The target is a cupin domain-containing protein from Pseudomonadota, annotated as related to (S)-ureidoglycine aminohydrolase. Its binding site spans several beta strands and adjoining loops.

Target sequence, possibly one domain of the protein: MKDQATAPAFVLFGQPEVEKVTKPTTERLVSGEAKEGVWLYCDDAQTGSKFGQWDCTEGRFRVTMEGYTEFCHILEGEAEITVLASGETRTVKAGDSFVMQAGLEMEWHVPRYIRKSFVVSSLV

Starting binder, a 126-residue nanobody: EVQLVESGGGLVQPGGSLRLSCAASGRTSSIKADAWFRQAPGQEREFVAGIRLKDGETLYADSVRGRFTNSRDNSKNTLYLQMNSLRAEDTAVYYCAATSGDDDFFPPSIYGKEYWGQGTLVTVSS

Computed backbone of the complex, before any changes:
């Protein structure tokens, strides 16, 4: 038991590519379709962290960071992110990296398509 | 431990019907939604139908609306997918799924825990 808990794996995203799972966005949707896809490369229950990639088609949707913090690196496309508390809007695009900390409430607008790498860490 | 086991797949002619079952064991009160997904050869796994456990509300992919019915028997802890008017394009491995994710009706969710069955094959062919 202890030895298996300490045997780390090396995970290189895309080699091989894992299965992408897609779904419509529902309760969070404001407009458009915003079809989400997830490639989950690592789900580390010991740290409460998930690592992978996500993409989304055109749409507007709400995001609330409830009990977790997320690192994002945009691989393709762009989005406009409006922070609900301030009303401030920022654009993120391919090459940008950012953090969405626990408690943040946002609206995302994806004008065409976006894809990102992510790490989501749950608060323990 | 949450375990999901699908059954009921098989070969069926176009226009026919089939009912899939998903037996669940080890479920906890943290599970928020159940769903069916499917994957055809060479394609992404896609959402088919979901059910939110707190109120029983269901959602369907447009491609199956009006033909498939998702339901749940709480006494048997079993999820069902009734598939009517089947078409060749419905040929796929069908997966049962469950999630503790807070931000959606159903998996996938990167903000919770998700569980998947091993799948059951449905072939629609004349």
């Amino acid at each position: 038991m202890k030895d298996q808990a300490t045997a780390p794996a090396f995970v290189l995203f895309g080699q091989p590519e894992v299965e992408k799972v897609t779904k419509p966005t529902t309760e969070r949707l404001v407009s458009g379709e915003a079809k989400e896809g997830v490639w989950l490369y690592c789900d580390d229950a010991q740290t409460g962290s998930k690592f992978g990639q996500w993409d989304c088609t055109e749409g507007r949707f709400r995001v609330t960071m409830e009990g977790y913090t997320e690192f994002c690196h945009i691989l393709e496309g762009e989005a406009e992110i409006t922070v609900l508390a301030s009303g401030e809007t920022r654009t993120v695009k391919a090459g940008d990296s950012f953090v969405m900390q626990a408690g943040l409430e946002m609206e995302w607008h994806v004008p065409r398509y976006i894809r990102k790498s992510f790490v989501v860490s749950s608060l323990v | 431990e949450v375990q999901l086991v699908e059954s009921g797949g098989g070969l069926v002619q176009p226009g026919g019907s089939l009912r899939l079952s998903c037996a669940a064991s080890g479920r906890t009160s943290s599970i928020k939604a159940d769903a069916w997904f499917r994957q055809a050869p060479g394609q992404e796994r896609e959402f088919v139908a979901g059910i939110r456990l707190k109120d029983g509300e269901t959602l369907y992919a447009d491609s199956v609306r009006g033909r498939f019915t998702n339901s749940r028997d709480n006494s048997k802890n079993t999820l069902y997918l009734q598939m009517n008017s089947l078409r060749a394009e419905d040929t796929a491995v069908y997966y049962c799924a469950a999630t503790s994710g807070d931000d959606d009706f159903f998996p996938p969710s990167i903000y919770g825990k998700e569980y998947w069955g091993q799948g059951t094959l449905v072939t629609v062919s004349s």

Numbering is sequential along each chain, with no antibody scheme. Initially, the nanobody's framework lies against target residues E19 to P24, and its CDR2 loop meets target T26 and E27. Its CDR3 loop reaches from target R28 across K23 to V38, K50, Y68 and V120.

Every structure and binding outcome here is computed, and none has been measured. Each step mutates the best design so far and is compared with it.

## Step 1: Y111T

Y111T, in CDR3, is predicted to weaken binding. The tyrosine rests against target M65, Y68 and V120 and hydrogen-bonds to E70. The threonine variant cannot be placed reliably on the target, so it is unclear whether lost contacts or threonine's branched shape is responsible. Tyrosine stays.

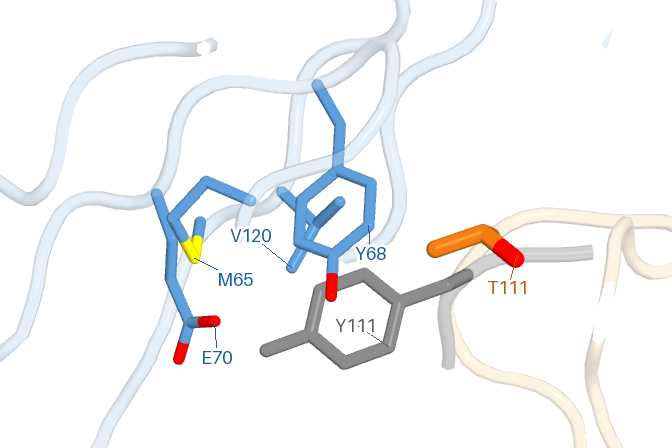
Y111T near target M65, Y68, E70 and V120, with the old side chain gray, the new one orange and target residues blue. Here and below, any dashes link polar atoms that lie close in one sampled model; the text goes by what most predictions agree on, which may be fewer bonds.

## Step 2: L59G

L59G is predicted to destabilize the complex and is dropped. This CDR2 leucine leans on target T26. Glycine removes the side chain and frees the backbone, either of which could hurt, though the variant's position is too uncertain to tell.

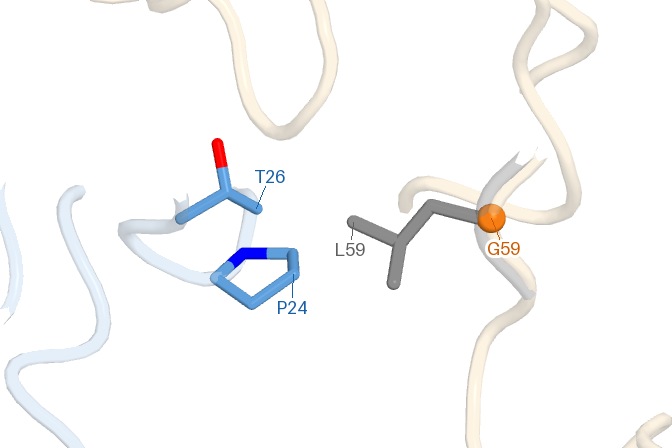
L59G, overlaid on the earlier pose, near target P24 and T26.

## Step 3: D103H+Y111L

With D103H+Y111L, the nanobody is predicted to bind more weakly. Binder D103 only grazes target R28, while Y111 makes a hydrogen bond to target E70 that a leucine side chain cannot supply. The new contacts are uncertain, so neither mutation can be singled out. Both are discarded.

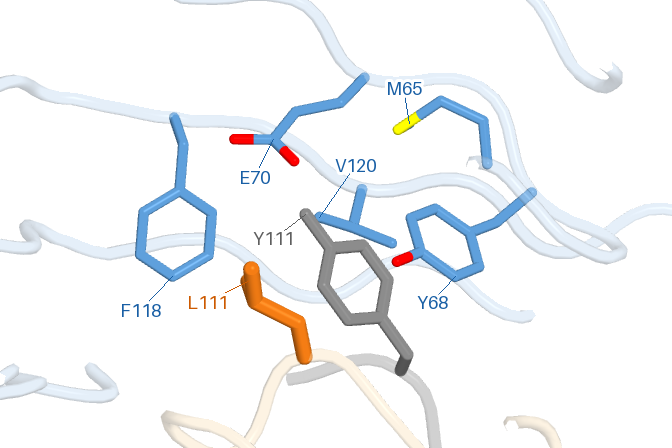
Y111L among target M65, Y68, E70, F118 and V120.

## Step 4: G112L

Weaker binding is predicted for G112L, so glycine remains. Its backbone hydrogen-bonds to target K50. Glycine fits tight spaces and adopts backbone angles that other residues resist, so leucine may crowd or strain CDR3, although there is no dependable model to confirm this.

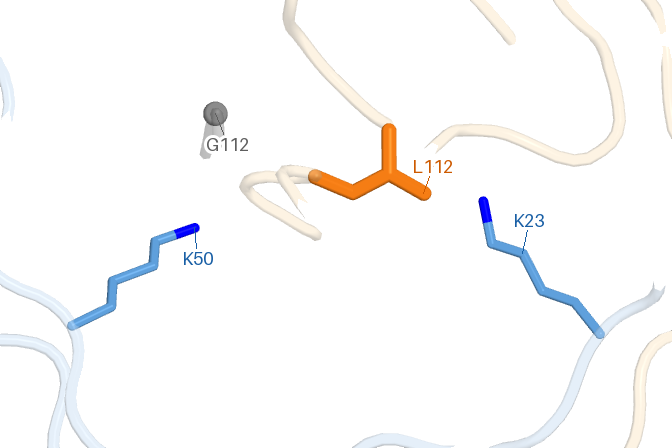
G112L, overlaid on the earlier pose, near target K23 and K50.

## Step 5: G112V+K113T

The pair G112V+K113T is predicted to destabilize the complex and is set aside. It replaces the glycine bonded to target K50 and a lysine that brushes target D43 and K50. The new arrangement is unresolved, but branched valine could pose the same problem as leucine.

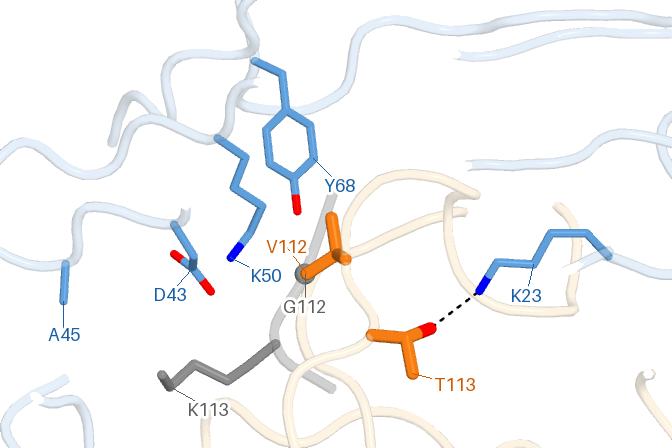
G112V+K113T near target K23, D43, A45, K50 and Y68.

## Step 6: F106V+E114D

F106V+E114D is predicted to bind more tightly and becomes the best design so far. Binder F106 lies against target K23, P24 and T26; the smaller valine keeps only K23 but adds a backbone hydrogen bond to it. Binder E114 skims target L40, whereas D114 has no steady partner.

Nearby, binder D104 trades its salt bridge with target K23 for a hydrogen bond to the backbone of target E27. The loop may be settling into a better fit, but the two mutations' effects cannot be separated.

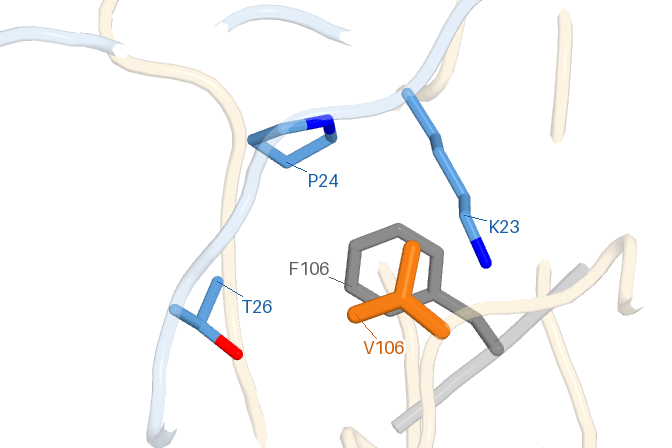
F106V beside target K23, P24 and T26.

## Step 7: L59F+G112V

Much weaker binding is predicted for L59F+G112V, and neither mutation is kept. Both add bulk, one at a position that began beside target T26 and the other next to target K50. No trustworthy placement emerges. Step 4 makes glycine loss a suspect without clearing phenylalanine.

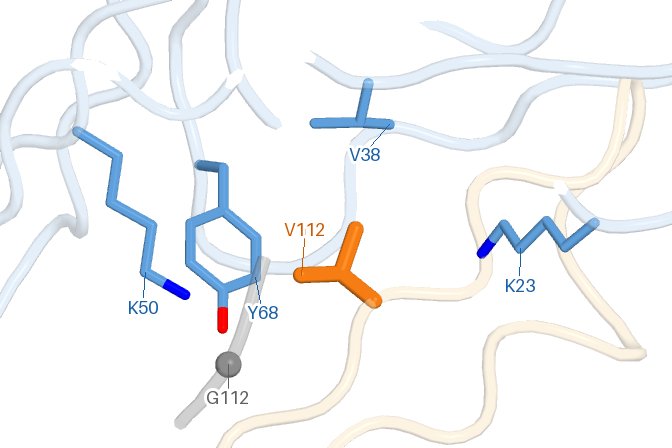
G112V, overlaid on the earlier pose, near target K23, V38, K50 and Y68.

## Step 8: D103W+I110L

D103W+I110L is predicted to destabilize the complex greatly and is rejected. Binder D103 has no lasting contact here, while I110 sits on a hydrophobic patch of target V38, F118 and V120. Leucine's different branching may fit poorly, or bulky tryptophan may disturb the loop; the model is too uncertain to decide.

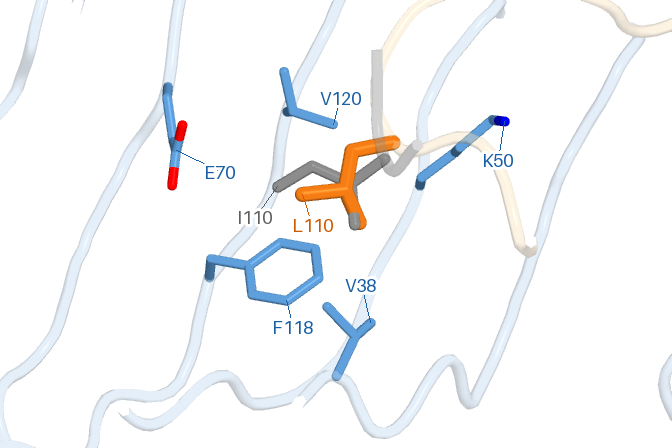
I110L among target V38, K50, E70, F118 and V120.

## Step 9: F105Y+Y111A

F105Y+Y111A is predicted to stabilize the complex, and both mutations carry forward. Tyrosine at 105 touches target E27 more lightly than phenylalanine does. Alanine at 111 still meets target Y68 but gives up M65, V120 and the hydrogen bonds to Y68 and E70.

Elsewhere, binder I110 exchanges target F118 for Y68, binder E44 gains target T22, and binder D104 returns from the target E27 backbone to its K23 salt bridge. These shifts may offset the losses. Despite steps 1 and 3, a large ring at 111 appears dispensable, at least in this context.

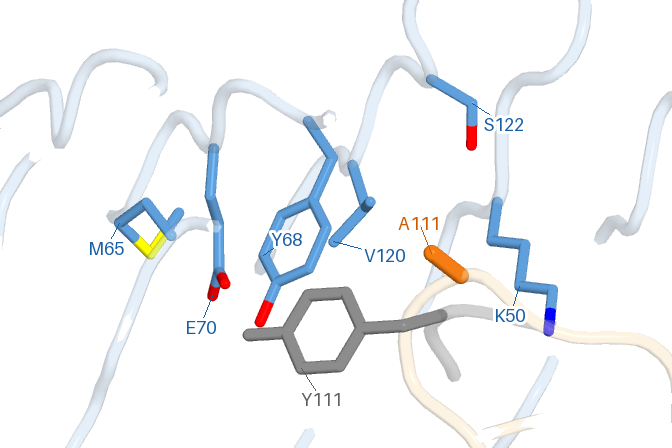
Y111A near target M65, Y68, E70 and V120.

## Step 10: P108M+A111D

With P108M+A111D, binding is predicted to be far weaker, so both are dropped. Binder P108 nestles against target V21, K23 and V38, and binder A111 against target Y68. The variant has no reliable placement. Methionine may loosen a loop that proline stiffens, while aspartate may put charge where it is costly to bury.

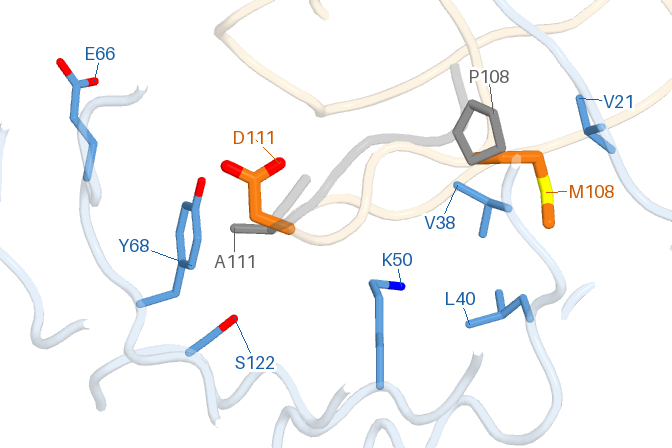
P108M+A111D near target V21, V38, K50, E66 and Y68.

## Step 11: G112L

G112L, now tried on the updated design, is predicted to destabilize the complex severely. Glycine still bonds through its backbone to target K50, and leucine again leaves the binding geometry uncertain. The smaller neighbor at 111 apparently offers no relief, and glycine stays.

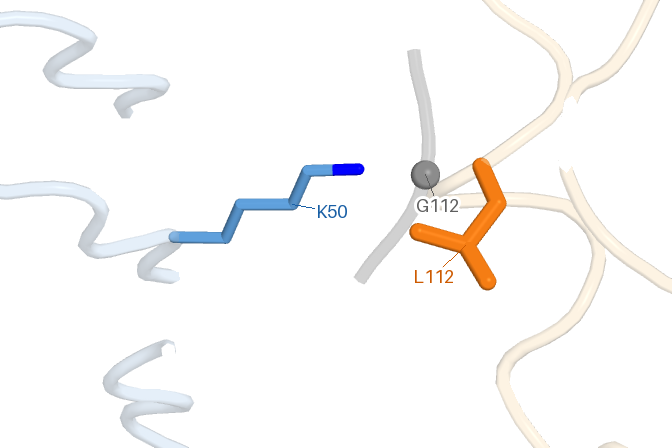
G112L, overlaid on the earlier pose, beside target K50.

## Step 12: V106I

Tighter binding is predicted for V106I, which is adopted. Isoleucine preserves valine's packing and backbone hydrogen bond with target K23, and also reaches target P24. Its extra carbon plausibly fills space against the nonpolar proline ring.

Other changes may contribute. Binder D114 now forms a salt bridge with target K50, and binder D104 gains a hydrogen bond to the target T26 backbone while losing its salt bridge with target K23.

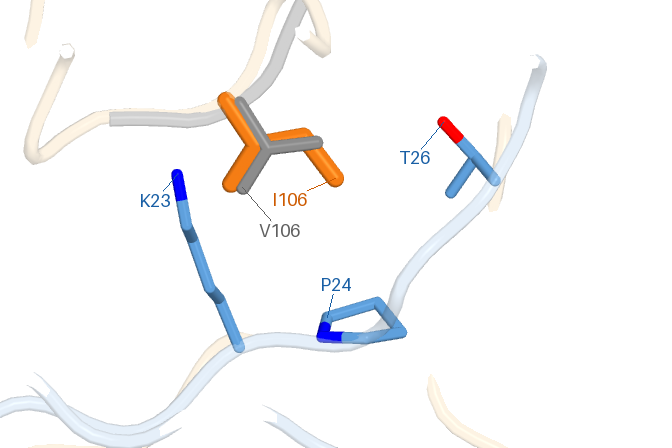
V106I beside target K23, P24 and T26.

## Step 13: D103P+G112I

The D103P+G112I variant is predicted to bind much more weakly and is discarded. Binder D103 only brushes target K23 and R28, while G112 holds the backbone bond to target K50. Both replacements restrict backbone shape and may distort CDR3, though their contacts cannot be read with confidence.

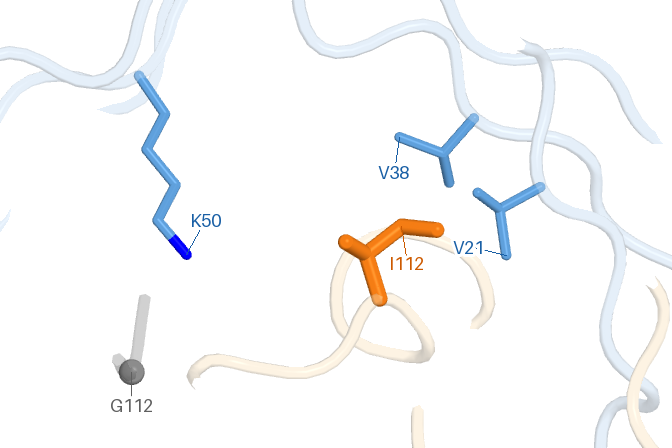
G112I, overlaid on the earlier pose, near target V21, V38 and K50.

## Step 14: D104L+Y105A

D104L+Y105A is predicted to destabilize the complex strongly and is not kept. Binder D104 hydrogen-bonds to target T26 and pairs with the positive charge of R28. Leucine can do neither and simply rests on target E27, which position 105 no longer touches as alanine.

Binder I106 gains target T26, but binder D114 loses its salt bridge with target K50. The lost interactions seem to outweigh any relief from removing a negative charge near target E36, though each mutation's share is unknown.

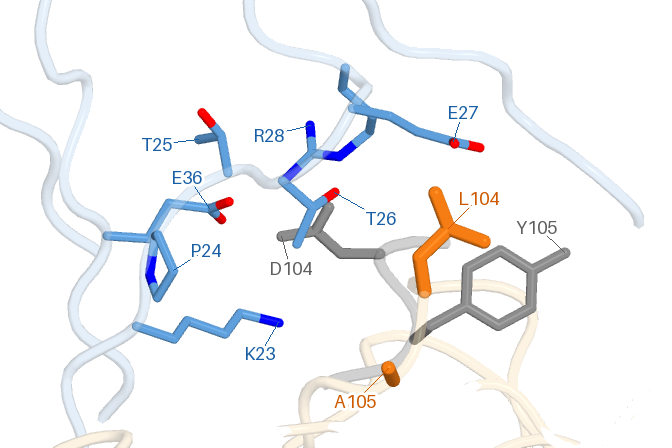
D104L+Y105A beside target K23 through R28 and E36.

## Step 15: A111S+D114Q

For A111S+D114Q, the prediction is far weaker binding, and the design stays as it is. Serine adds a polar group where alanine touches target Y68, and neutral glutamine cannot reproduce aspartate's salt bridge with target K50. Either could matter, and no clear structure distinguishes them.

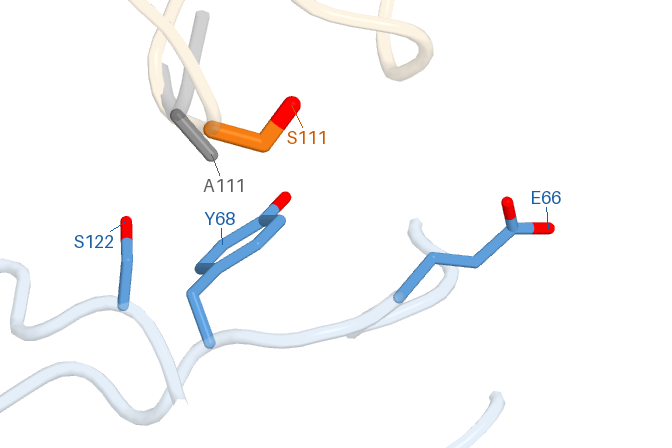
A111S near target E66, Y68 and S122.

## Step 16: P108F

P108F is predicted to weaken binding sharply, so proline is retained. It fits against target V21, K23 and V38, with a backbone hydrogen bond to K23. The phenylalanine variant finds no convincing placement. This single mutation suggests that proline's compactness, rigidity or both matter.

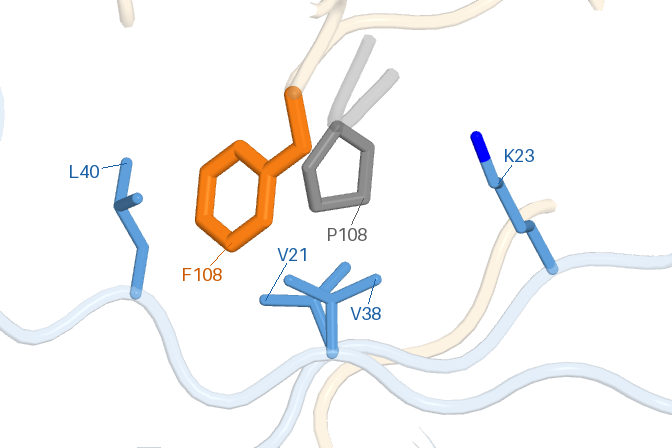
P108F among target V21, K23, V38 and L40.

## Step 17: A111S+G112N

A111S+G112N is predicted to leave the complex much less stable and is rejected. The original residues contact target Y68 and K50, respectively; the new contacts are uncertain. Asparagine can often adopt glycine-like backbone angles, so space may be the constraint, although serine could also be responsible.

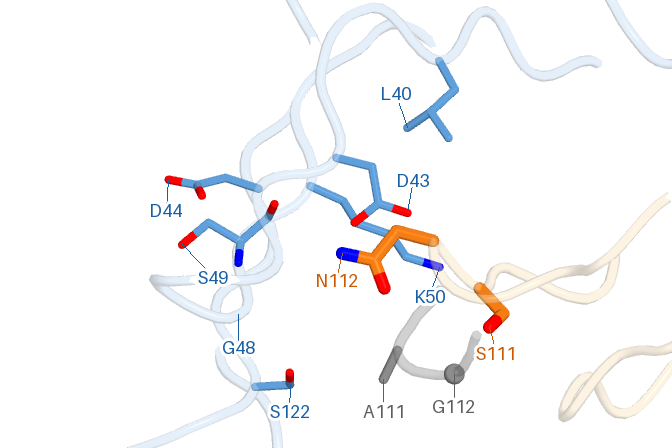
A111S+G112N, overlaid on the earlier pose, near target L40, D43, K50 and S122.

## Step 18: R52K

With R52K, in CDR2, the nanobody is predicted to bind more tightly, and the mutation is kept. Arginine and lysine both form a salt bridge with target E27, so positive charge suits this spot. The contact itself does not explain lysine's advantage.

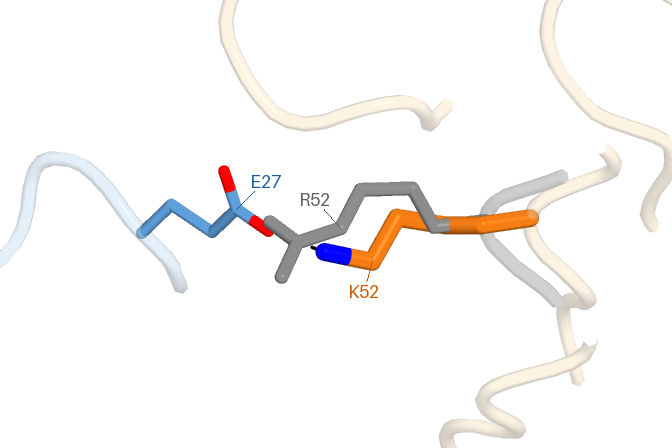
R52K beside target E27.

## The resulting design

The best design overall carries R52K+F105Y+F106I+Y111A+E114D. It is predicted to bind far more tightly than the starting nanobody, with a confidently modelled interface.

Final sequence: EVQLVESGGGLVQPGGSLRLSCAASGRTSSIKADAWFRQAPGQEREFVAGIKLKDGETLYADSVRGRFTNSRDNSKNTLYLQMNSLRAEDTAVYYCAATSGDDDYIPPSIAGKDYWGQGTLVTVSS

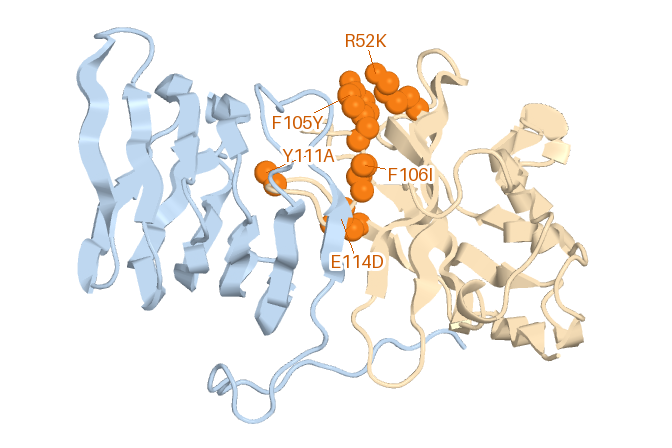
The final complex, with the target pale blue, the binder pale orange and side chains that differ from the start as orange spheres.

## What this target wants

Along the target's K23 to R28 stretch, the predictions favor complementary charges beside moderate hydrophobic bulk. Binder K52 pairs with target E27, binder D104 engages target T26 and R28, and binder I106 covers target K23 and P24. Binder Y105 rests on target E27, though its contribution is never isolated.

Across the strands, they favor a compact CDR3: proline at 108 against target V21 and V38, isoleucine at 110 against target Y68 and V120, and alanine at 111 against target Y68. Target K50 is held by binder S109, the G112 backbone and negatively charged D114. Framework residues F37, Q39, E44, R45 and F47 contact target E19 to P24, but are untested by mutation.

The clearest things to avoid, by these predictions, are bulk at binder positions 108 and 112 and glycine at 59. Every variant lacking G112 fares worse. At 111, threonine is disfavored alone, while leucine, serine and aspartate lose in the pairs tried. Replacing D103, D104 or I110, or neutralizing D114, also looks risky, though that evidence comes only from paired mutations.